The target was an EthD domain-containing protein from a Gammaproteobacteria bacterium.

Target sequence: MVKLTICAKRRADLTHEQFDAYWRDEHGPLVRSTTEFSRHIRAYVQCHGVGSAGAFGGGSDWDGIAELWFDDVESMQRAFAEPRYLEVIRPDELKFVDIEGCVSYVSEELKVI

Starting minibinder, 94 residues: NRLIERLERAFEEFLRYVENGDRRKALEALTRLSVLIARLFADPDLDEDDYEFVDEIARRVLESMEEAGFTQTAMFFFFGVFYVAEEEWKKRRQ

A model of the two together, with the target as the first chain:
Amino acid sequence: MVKLTICAKRRADLTHEQFDAYWRDEHGPLVRSTTEFSRHIRAYVQCHGVGSAGAFGGGSDWDGIAELWFDDVESMQRAFAEPRYLEVIRPDELKFVDIEGCVSYVSEELKVI
Amino acid sequence: NRLIERLERAFEEFLRYVENGDRRKALEALTRLSVLIARLFADPDLDEDDYEFVDEIARRVLESMEEAGFTQTAMFFFFGVFYVAEEEWKKRRQ
Repeated sequence: MVKLTICAKRRADLTHEQFDAYWRDEHGPLVRSTTEFSRHIRAYVQCHGVGSAGAFGGGSDWDGIAELWFDDVESMQRAFAEPRYLEVIRPDELKFVDIEGCVSYVSEELKVI
Repeated sequence: NRLIERLERAFEEFLRYVENGDRRKALEALTRLSVLIARLFADPDLDEDDYEFVDEIARRVLESMEEAGFTQTAMFFFFGVFYVAEEEWKKRRQ
């Protein structure tokens, strides 16, 4: 099982609150209902930043973190190659995400505790 | 082929936006390109000449993005589409 982590940055013309609300209320449900894409995803978690974390780094570089689990790298690649992902989800991402400002990382988890 | 003509138009738009430094519109054109390429690779009636043309367009898009300094994340989603779509086409030709 692999996890895709995306540190997401908002479009420059949006406030953080606008990004956060759209991601939660519009984009998340859209991903869930686009079954050609979501059927590949074992779990999808939206990590919404807590603004006042103090010295622990209030996420000044990112507006949110997406975590998506897939069976393997091939499954992940197939998900993002789905025509419905390209037709429905990618255009919706462009409404609120600065794609070039994002960072992505693919990992395998090791539970330490 | 209607999809081939649309692909050519989307490719020309993409190149114009990249040349002009309009990254947002370049990514919008890239989305249209990605949809068209995926549909063409999935077409069981796509002949070898058209397949080679679509593949050439895909490679030129990646080269243009790399030369223009697009980030790995922007290229990652585009690259993944071609990898899987091309694999599906090869399976259908066996």

The site was largely helical, with hydrophobic target residues such as Met76, Phe80 and Leu86 lying among the charged Arg78, Glu87, Arg90 and Glu100. The binder met it with helix 2, helix 4 and the loop carrying Phe70 and Thr71. All structures and binding changes were computed, and none was confirmed by measurement. Each variant was built on and compared with the best design so far, the baseline.

For the Arg24Glu variant, predicted affinity stayed level. In binder helix 2, Arg24 had rested against the like-charged target Arg11, whereas glutamate found no steady partner. Removing that apparent repulsion brought no net benefit, and the baseline stood.

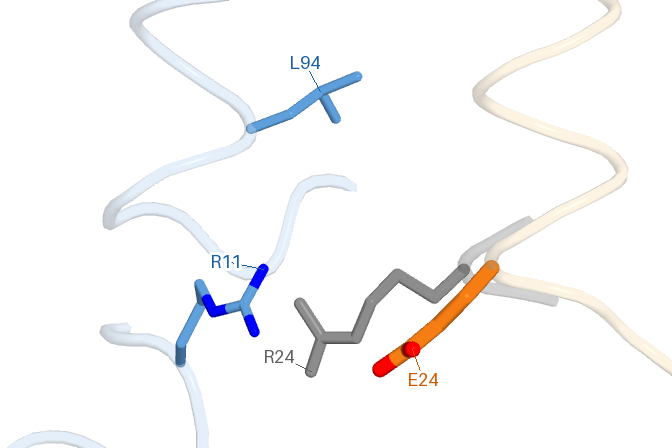
Arg24Glu near target Arg11 and Leu94, with the old side chain gray, the new one orange and target residues blue. In every panel, a dashed line is a polar contact in that particular model; the discussion ignores those that don't recur across predictions.

Making Phe77Gln left modelled binding about where it was. The ring in helix 4 had lain against target Phe80 and Arg90, while glutamine only grazed Arg90. The aromatic packing seemed dispensable, but the substitution was not kept.

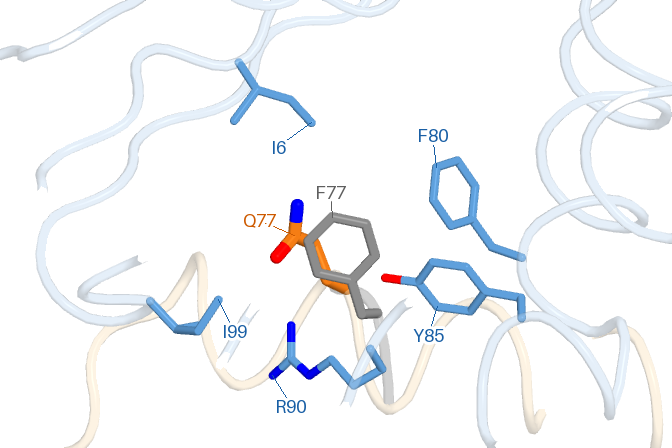
Phe77Gln with target Phe80, Tyr85 and Arg90.

With Phe70Val/Phe77Pro, the binder was predicted to bind worse. The complex could not be modelled reliably, so no new contacts could be read. Proline lacks a backbone amide hydrogen and may have disrupted helix 4, though its effect could not be separated from that of shrinking binder Phe70, a neighbour of target Glu100.

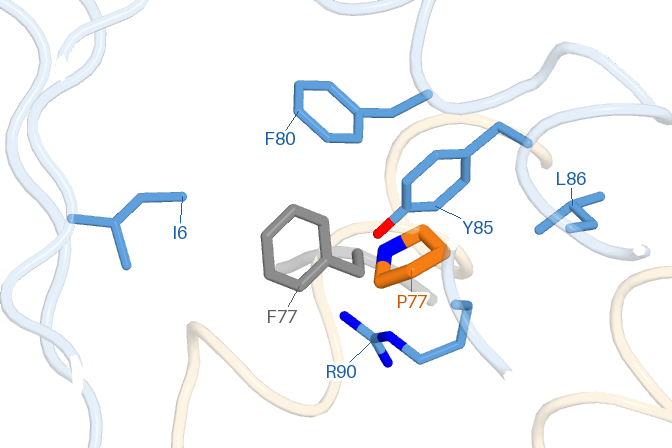
Phe77Pro with target Phe80, Tyr85, Leu86 and Arg90.

For Val35Leu, computed affinity was essentially unchanged. Leucine in helix 2 retained valine's contacts with target Leu86 and Glu87 and also reached Pro83. The extra reach earned nothing here, so valine stayed.

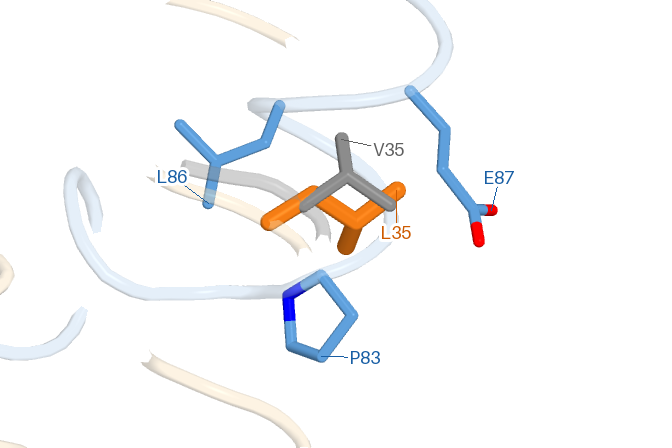
Val35Leu with target Pro83, Leu86 and Glu87.

Introducing Phe77Asn left predicted binding level. Asparagine gave up the ring's packing with target Phe80, touched Tyr85 and hydrogen-bonded to Arg90, while binder Phe76 took up contact with target Phe80. This looked like an even trade and was not carried forward.

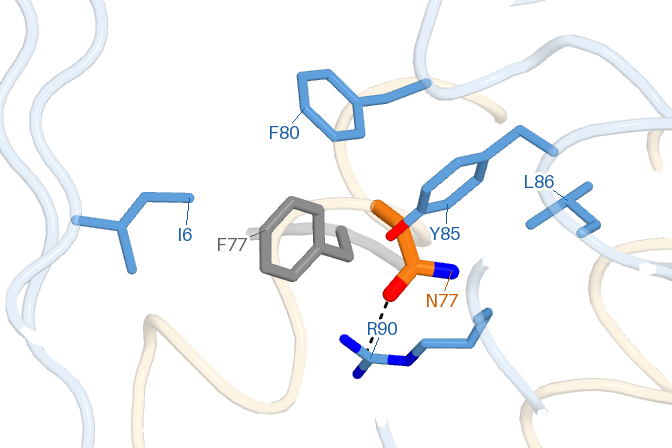
Phe77Asn with target Phe80, Tyr85 and Arg90.

With Ala38Leu, the binder was expected to bind better. Alanine in helix 2 had scarcely reached target Leu86, whereas leucine settled against target Pro83. The longer side chain probably covered nonpolar surface that a methyl group could not. This became the baseline.

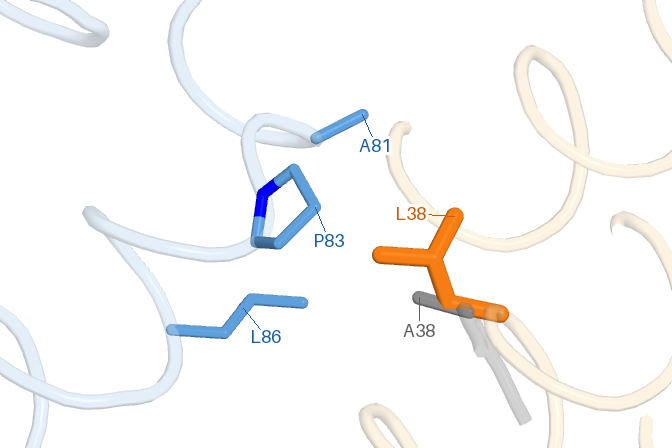
Ala38Leu with target Ala81, Pro83 and Leu86.

For Thr71Ser, predicted affinity fell. The loop residue stayed against target Glu100 and added a backbone hydrogen bond to it, and binder Leu38 gained target Ala81. These gains did not explain the decline. Threonine's branched side chain may have helped hold the loop in shape.

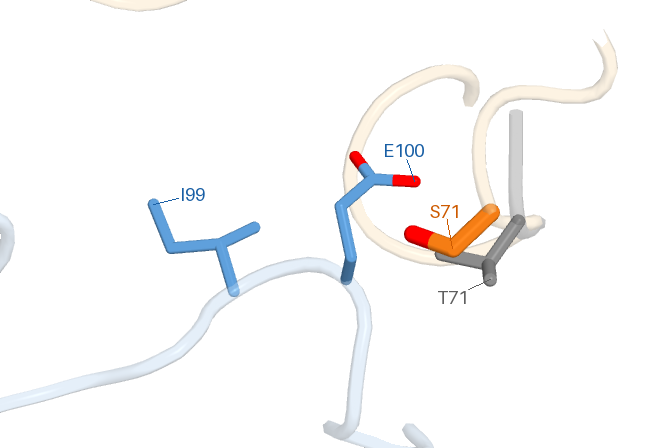
Thr71Ser with target Ile99 and Glu100.

Making Thr31Ile/Gly80Ser raised modelled binding greatly. In helix 2, threonine had contacted target Arg90, while isoleucine spanned Leu86, Arg90 and Pro91. In helix 4, glycine had lacked a steady partner, while serine met target Gln77 and Phe80. Binder Phe76 also gained target Phe80, although binder Leu38 lost Pro83. Broader hydrophobic cover and a better-filled gap could both have helped, but neither substitution was tested alone. Both entered the baseline.

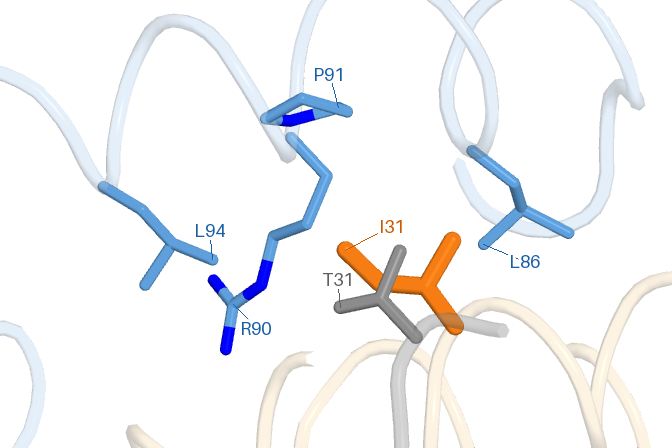
Thr31Ile with target Leu86, Arg90, Pro91 and Leu94.

With Phe70Asn, the binder was predicted to bind far worse. Phenylalanine had leaned on target Glu100, which asparagine only brushed, and binder Phe77 lost target Tyr85. The Glu100 contact had vanished harmlessly in the Arg24Glu variant, so the ring's more important role may have been to support the binder's own loop.

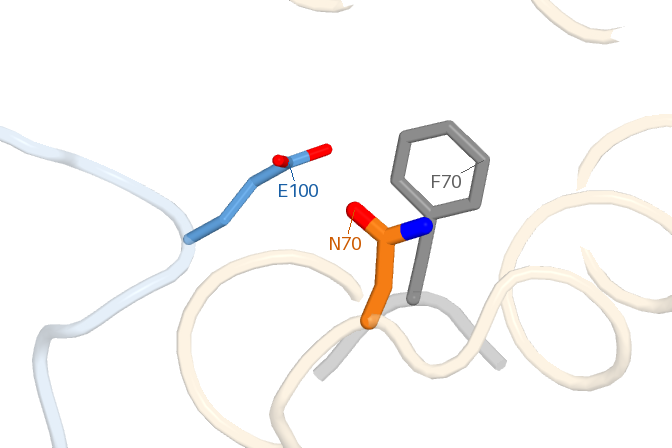
Phe70Asn with target Glu100.

For Arg24Met/Leu27Tyr, computed affinity held level. Methionine still touched target Leu94, shedding both arginine's hydrogen bond to that backbone and its closeness to target Arg11. Tyrosine pressed against target Ile99 and Glu100, which leucine had hardly reached, and hydrogen-bonded to Glu100. However, binder Phe70 lost target Glu100 and binder Thr73 lost target Cys102. Gains and losses apparently cancelled, and neither substitution was kept.

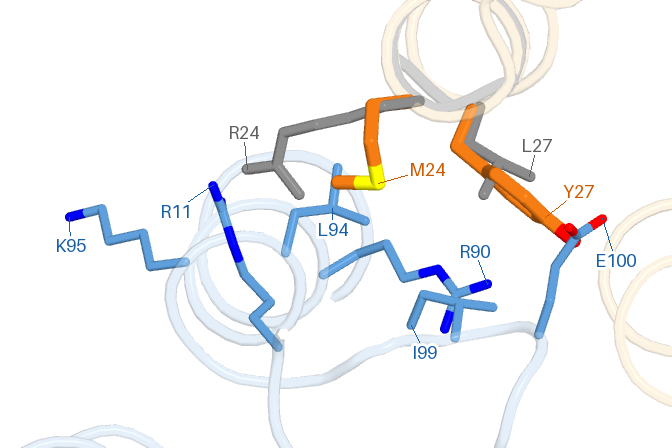
Arg24Met/Leu27Tyr with target Arg11, Leu94, Ile99 and Glu100.

Introducing Phe76Tyr/Glu88Asp lowered predicted binding. Binder Phe76 had nestled among target Leu4, Met76 and Phe80, but tyrosine only skimmed Gln77. Aspartate formed a salt bridge with target Arg78, which glutamate had barely reached in this baseline, and binder Arg39 paired with target Glu87. Binder Thr73 lost its hydrogen bonds to target Ser104. A hydroxyl plausibly suited the hydrophobic patch poorly, though the pairing left the cause uncertain.

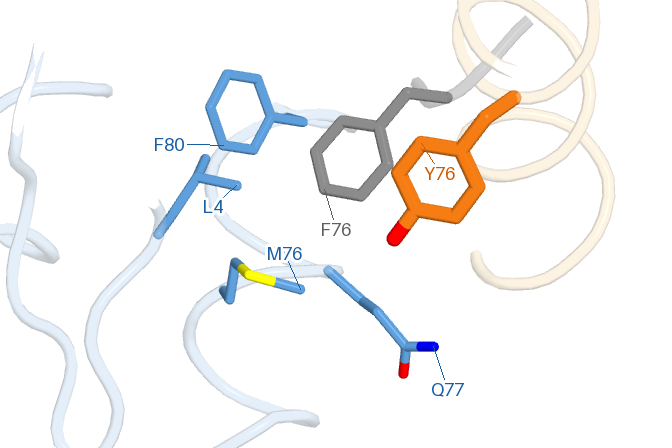
Phe76Tyr with target Leu4, Met76, Gln77 and Phe80.

With Thr71Tyr, the binder was expected to bind far worse. Tyrosine kept target Glu100 and added Cys102, but binder Phe70, Thr73 and Phe77 lost their packing with target Glu100, Cys102 and Tyr85, respectively. The bulky ring probably displaced its neighbours. Together with the serine result, this suggested a close fit for threonine.

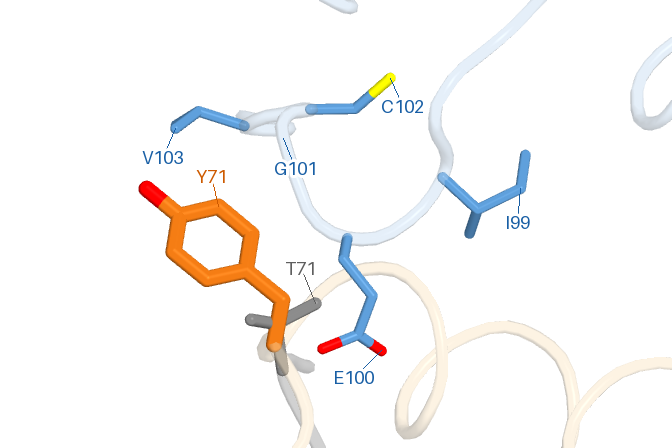
Thr71Tyr with target Ile99, Glu100 and Cys102.

For Val35Phe/Val81Trp, predicted affinity fell sharply. Binder position 35 exchanged target Leu86 for Glu87, while tryptophan in helix 4 kept valine's partners, target Ala81 and Leu86. Binder Phe77 and Phe78 gained contacts, but Thr73 lost its hydrogen bonds to target Ser104, and Phe76 left target Phe80. One or both large rings may have shifted the binder's seating.

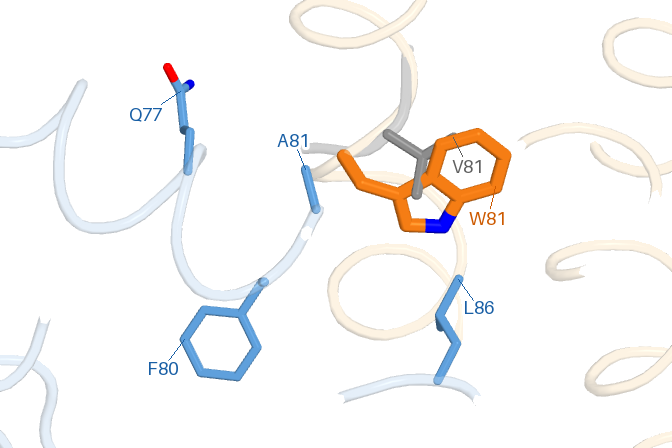
Val81Trp with target Phe80, Ala81 and Leu86.

Making Ser80Gln reduced modelled binding. Serine had fitted against target Gln77 and Phe80, whereas glutamine hydrogen-bonded to Gln77 and left Phe80. Despite new contacts along helix 2, binder Phe76 lost target Met76, and binder Thr73 again lost its bonds to Ser104. The longer side chain seemed to crowd a close approach between helices.

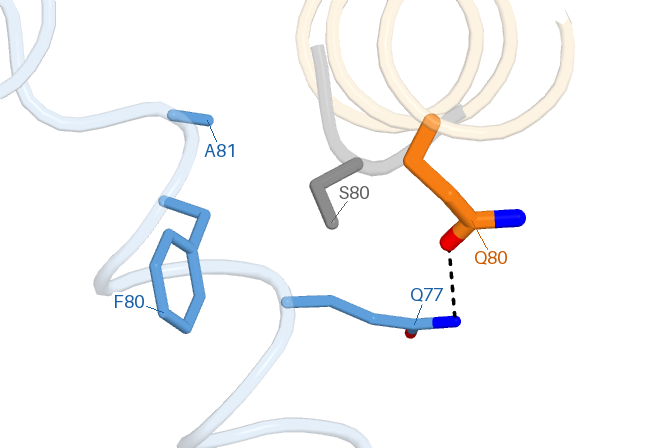
Ser80Gln with target Gln77, Phe80 and Ala81.

With Val35Leu, tried again on the current baseline, the binder was predicted to bind better. Valine now touched only target Leu86, and leucine extended this to Pro83 and Glu87. The same leucine contacts had brought no benefit earlier, so the gain presumably depended on the intervening substitutions. Leu35 was carried forward.

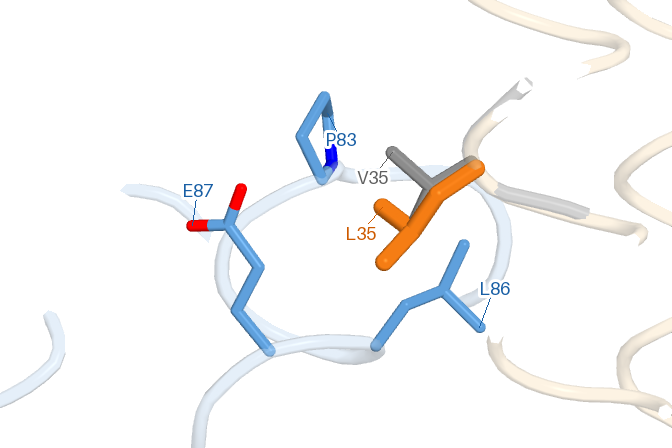
Val35Leu with target Pro83, Leu86 and Glu87.

For Tyr83Lys, computed affinity stayed about the same. Tyrosine in helix 4 had rested on target Gln77, which lysine only grazed. That contact appeared to contribute little, and the baseline was unchanged.

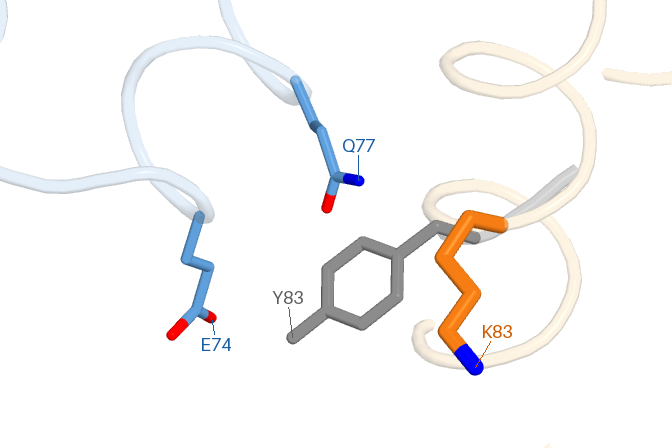
Tyr83Lys with target Glu74 and Gln77.

Introducing Phe77Tyr/Val84Asp sent predicted binding steeply down. Binder Phe77 had contacted target Tyr85, Leu86 and Arg90, but tyrosine kept only Arg90. Binder Val84 had covered target Arg78 and Ala81, while aspartate hardly met Arg78 and formed no salt bridge. Binder Leu35 also lost target Pro83, and Thr73 its bonds to target Ser104. Placing polar groups at packed positions was probably costly, though neither substitution was isolated.

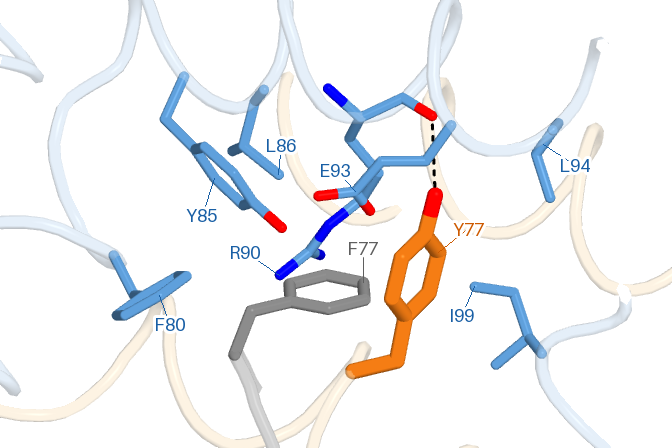
Phe77Tyr with target Phe80, Tyr85, Leu86 and Arg90.

With Thr73Leu/Phe77Ile, the binder was expected to bind better. Threonine in helix 4 had touched target Cys102 and hydrogen-bonded to Ser104, whereas leucine lay against Leu4, Ile6 and Ser104 on the target's strands. Isoleucine traded target Tyr85, Leu86 and Arg90 for Phe80. Binder Leu27, Leu38 and Phe76 gained target Leu94, Pro83 and Gln77, respectively, while binder Phe70 left Glu100. Hydrophobic packing apparently outweighed the lost hydrogen bonds, with the credit belonging to the pair. Both were kept.

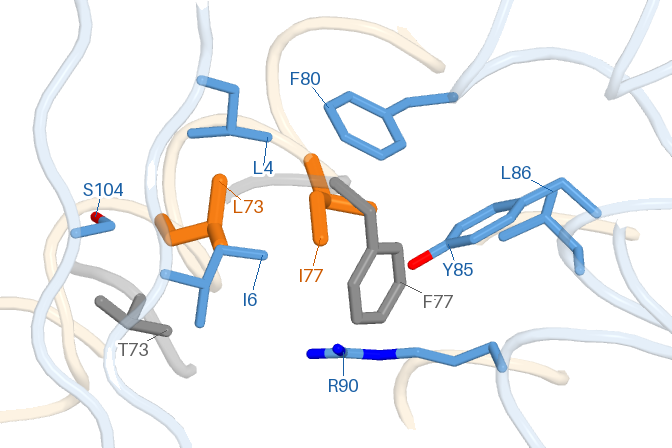
Thr73Leu/Phe77Ile with target Leu4, Ile6, Phe80 and Ser104.

For Leu35Gln, predicted affinity remained level. Glutamine retained target Leu86 but gave up Pro83 and Glu87, while binder Leu38 gained Leu86 and may have compensated. Leucine stayed in the baseline.

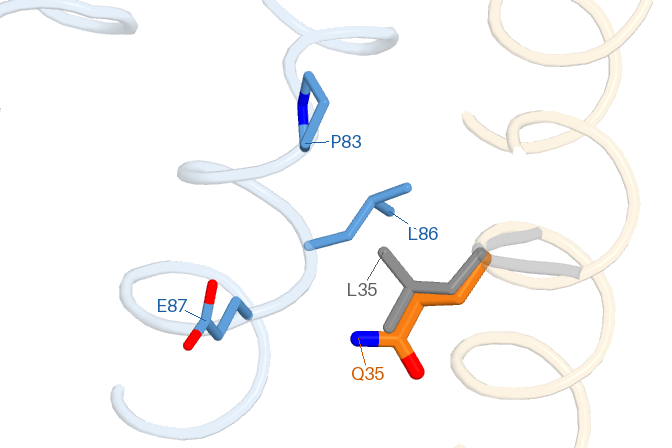
Leu35Gln with target Pro83, Leu86 and Glu87.

The best design overall carried Thr31Ile/Val35Leu/Ala38Leu/Thr73Leu/Phe77Ile/Gly80Ser. Its interface was modelled with confidence, and it was predicted to bind far better than the start.

Final sequence: NRLIERLERAFEEFLRYVENGDRRKALEALIRLSLLILRLFADPDLDEDDYEFVDEIARRVLESMEEAGFTQLAMFIFFSVFYVAEEEWKKRRQ

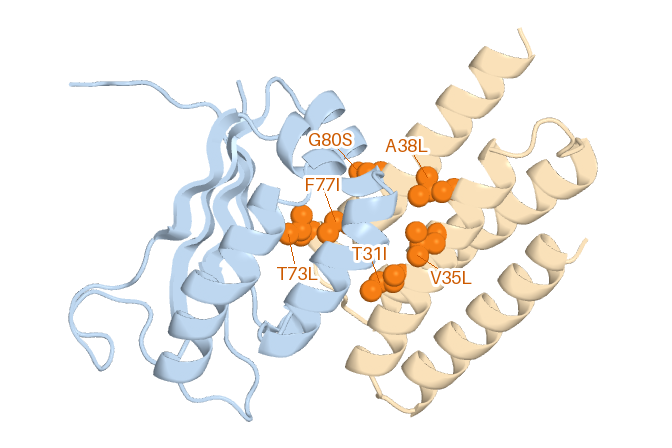
The final complex, with the target pale blue, the binder pale orange and side chains that differ from the start as orange spheres.

The predictions favored medium-sized aliphatic side chains on both binder helices. On helix 2, Ile31, Leu35 and Leu38 covered the target from Pro83 to Pro91, although position 35 depended on context and also accepted glutamine. On helix 4, they favored Leu73 and Ile77 together against target Leu4, Ile6 and Phe80, alongside Phe76, a small serine at 80 and compact valines at 81 and 84. Much of that evidence came from paired substitutions. The loop did best with Phe70 and Thr71, while binder positions 24 and 83 tolerated the changes tried.

The predictions argued against asparagine at binder position 70, serine or tyrosine at 71 and glutamine at 80. Less certainly, because they were tested only in pairs, they disfavored valine at 70, proline at 77, tyrosine at 76 or 77, large rings at 35 and 81, and aspartate at 84 or 88. Added hydrogen bonds and salt bridges brought no predicted gain when the surrounding hydrophobic packing was lost.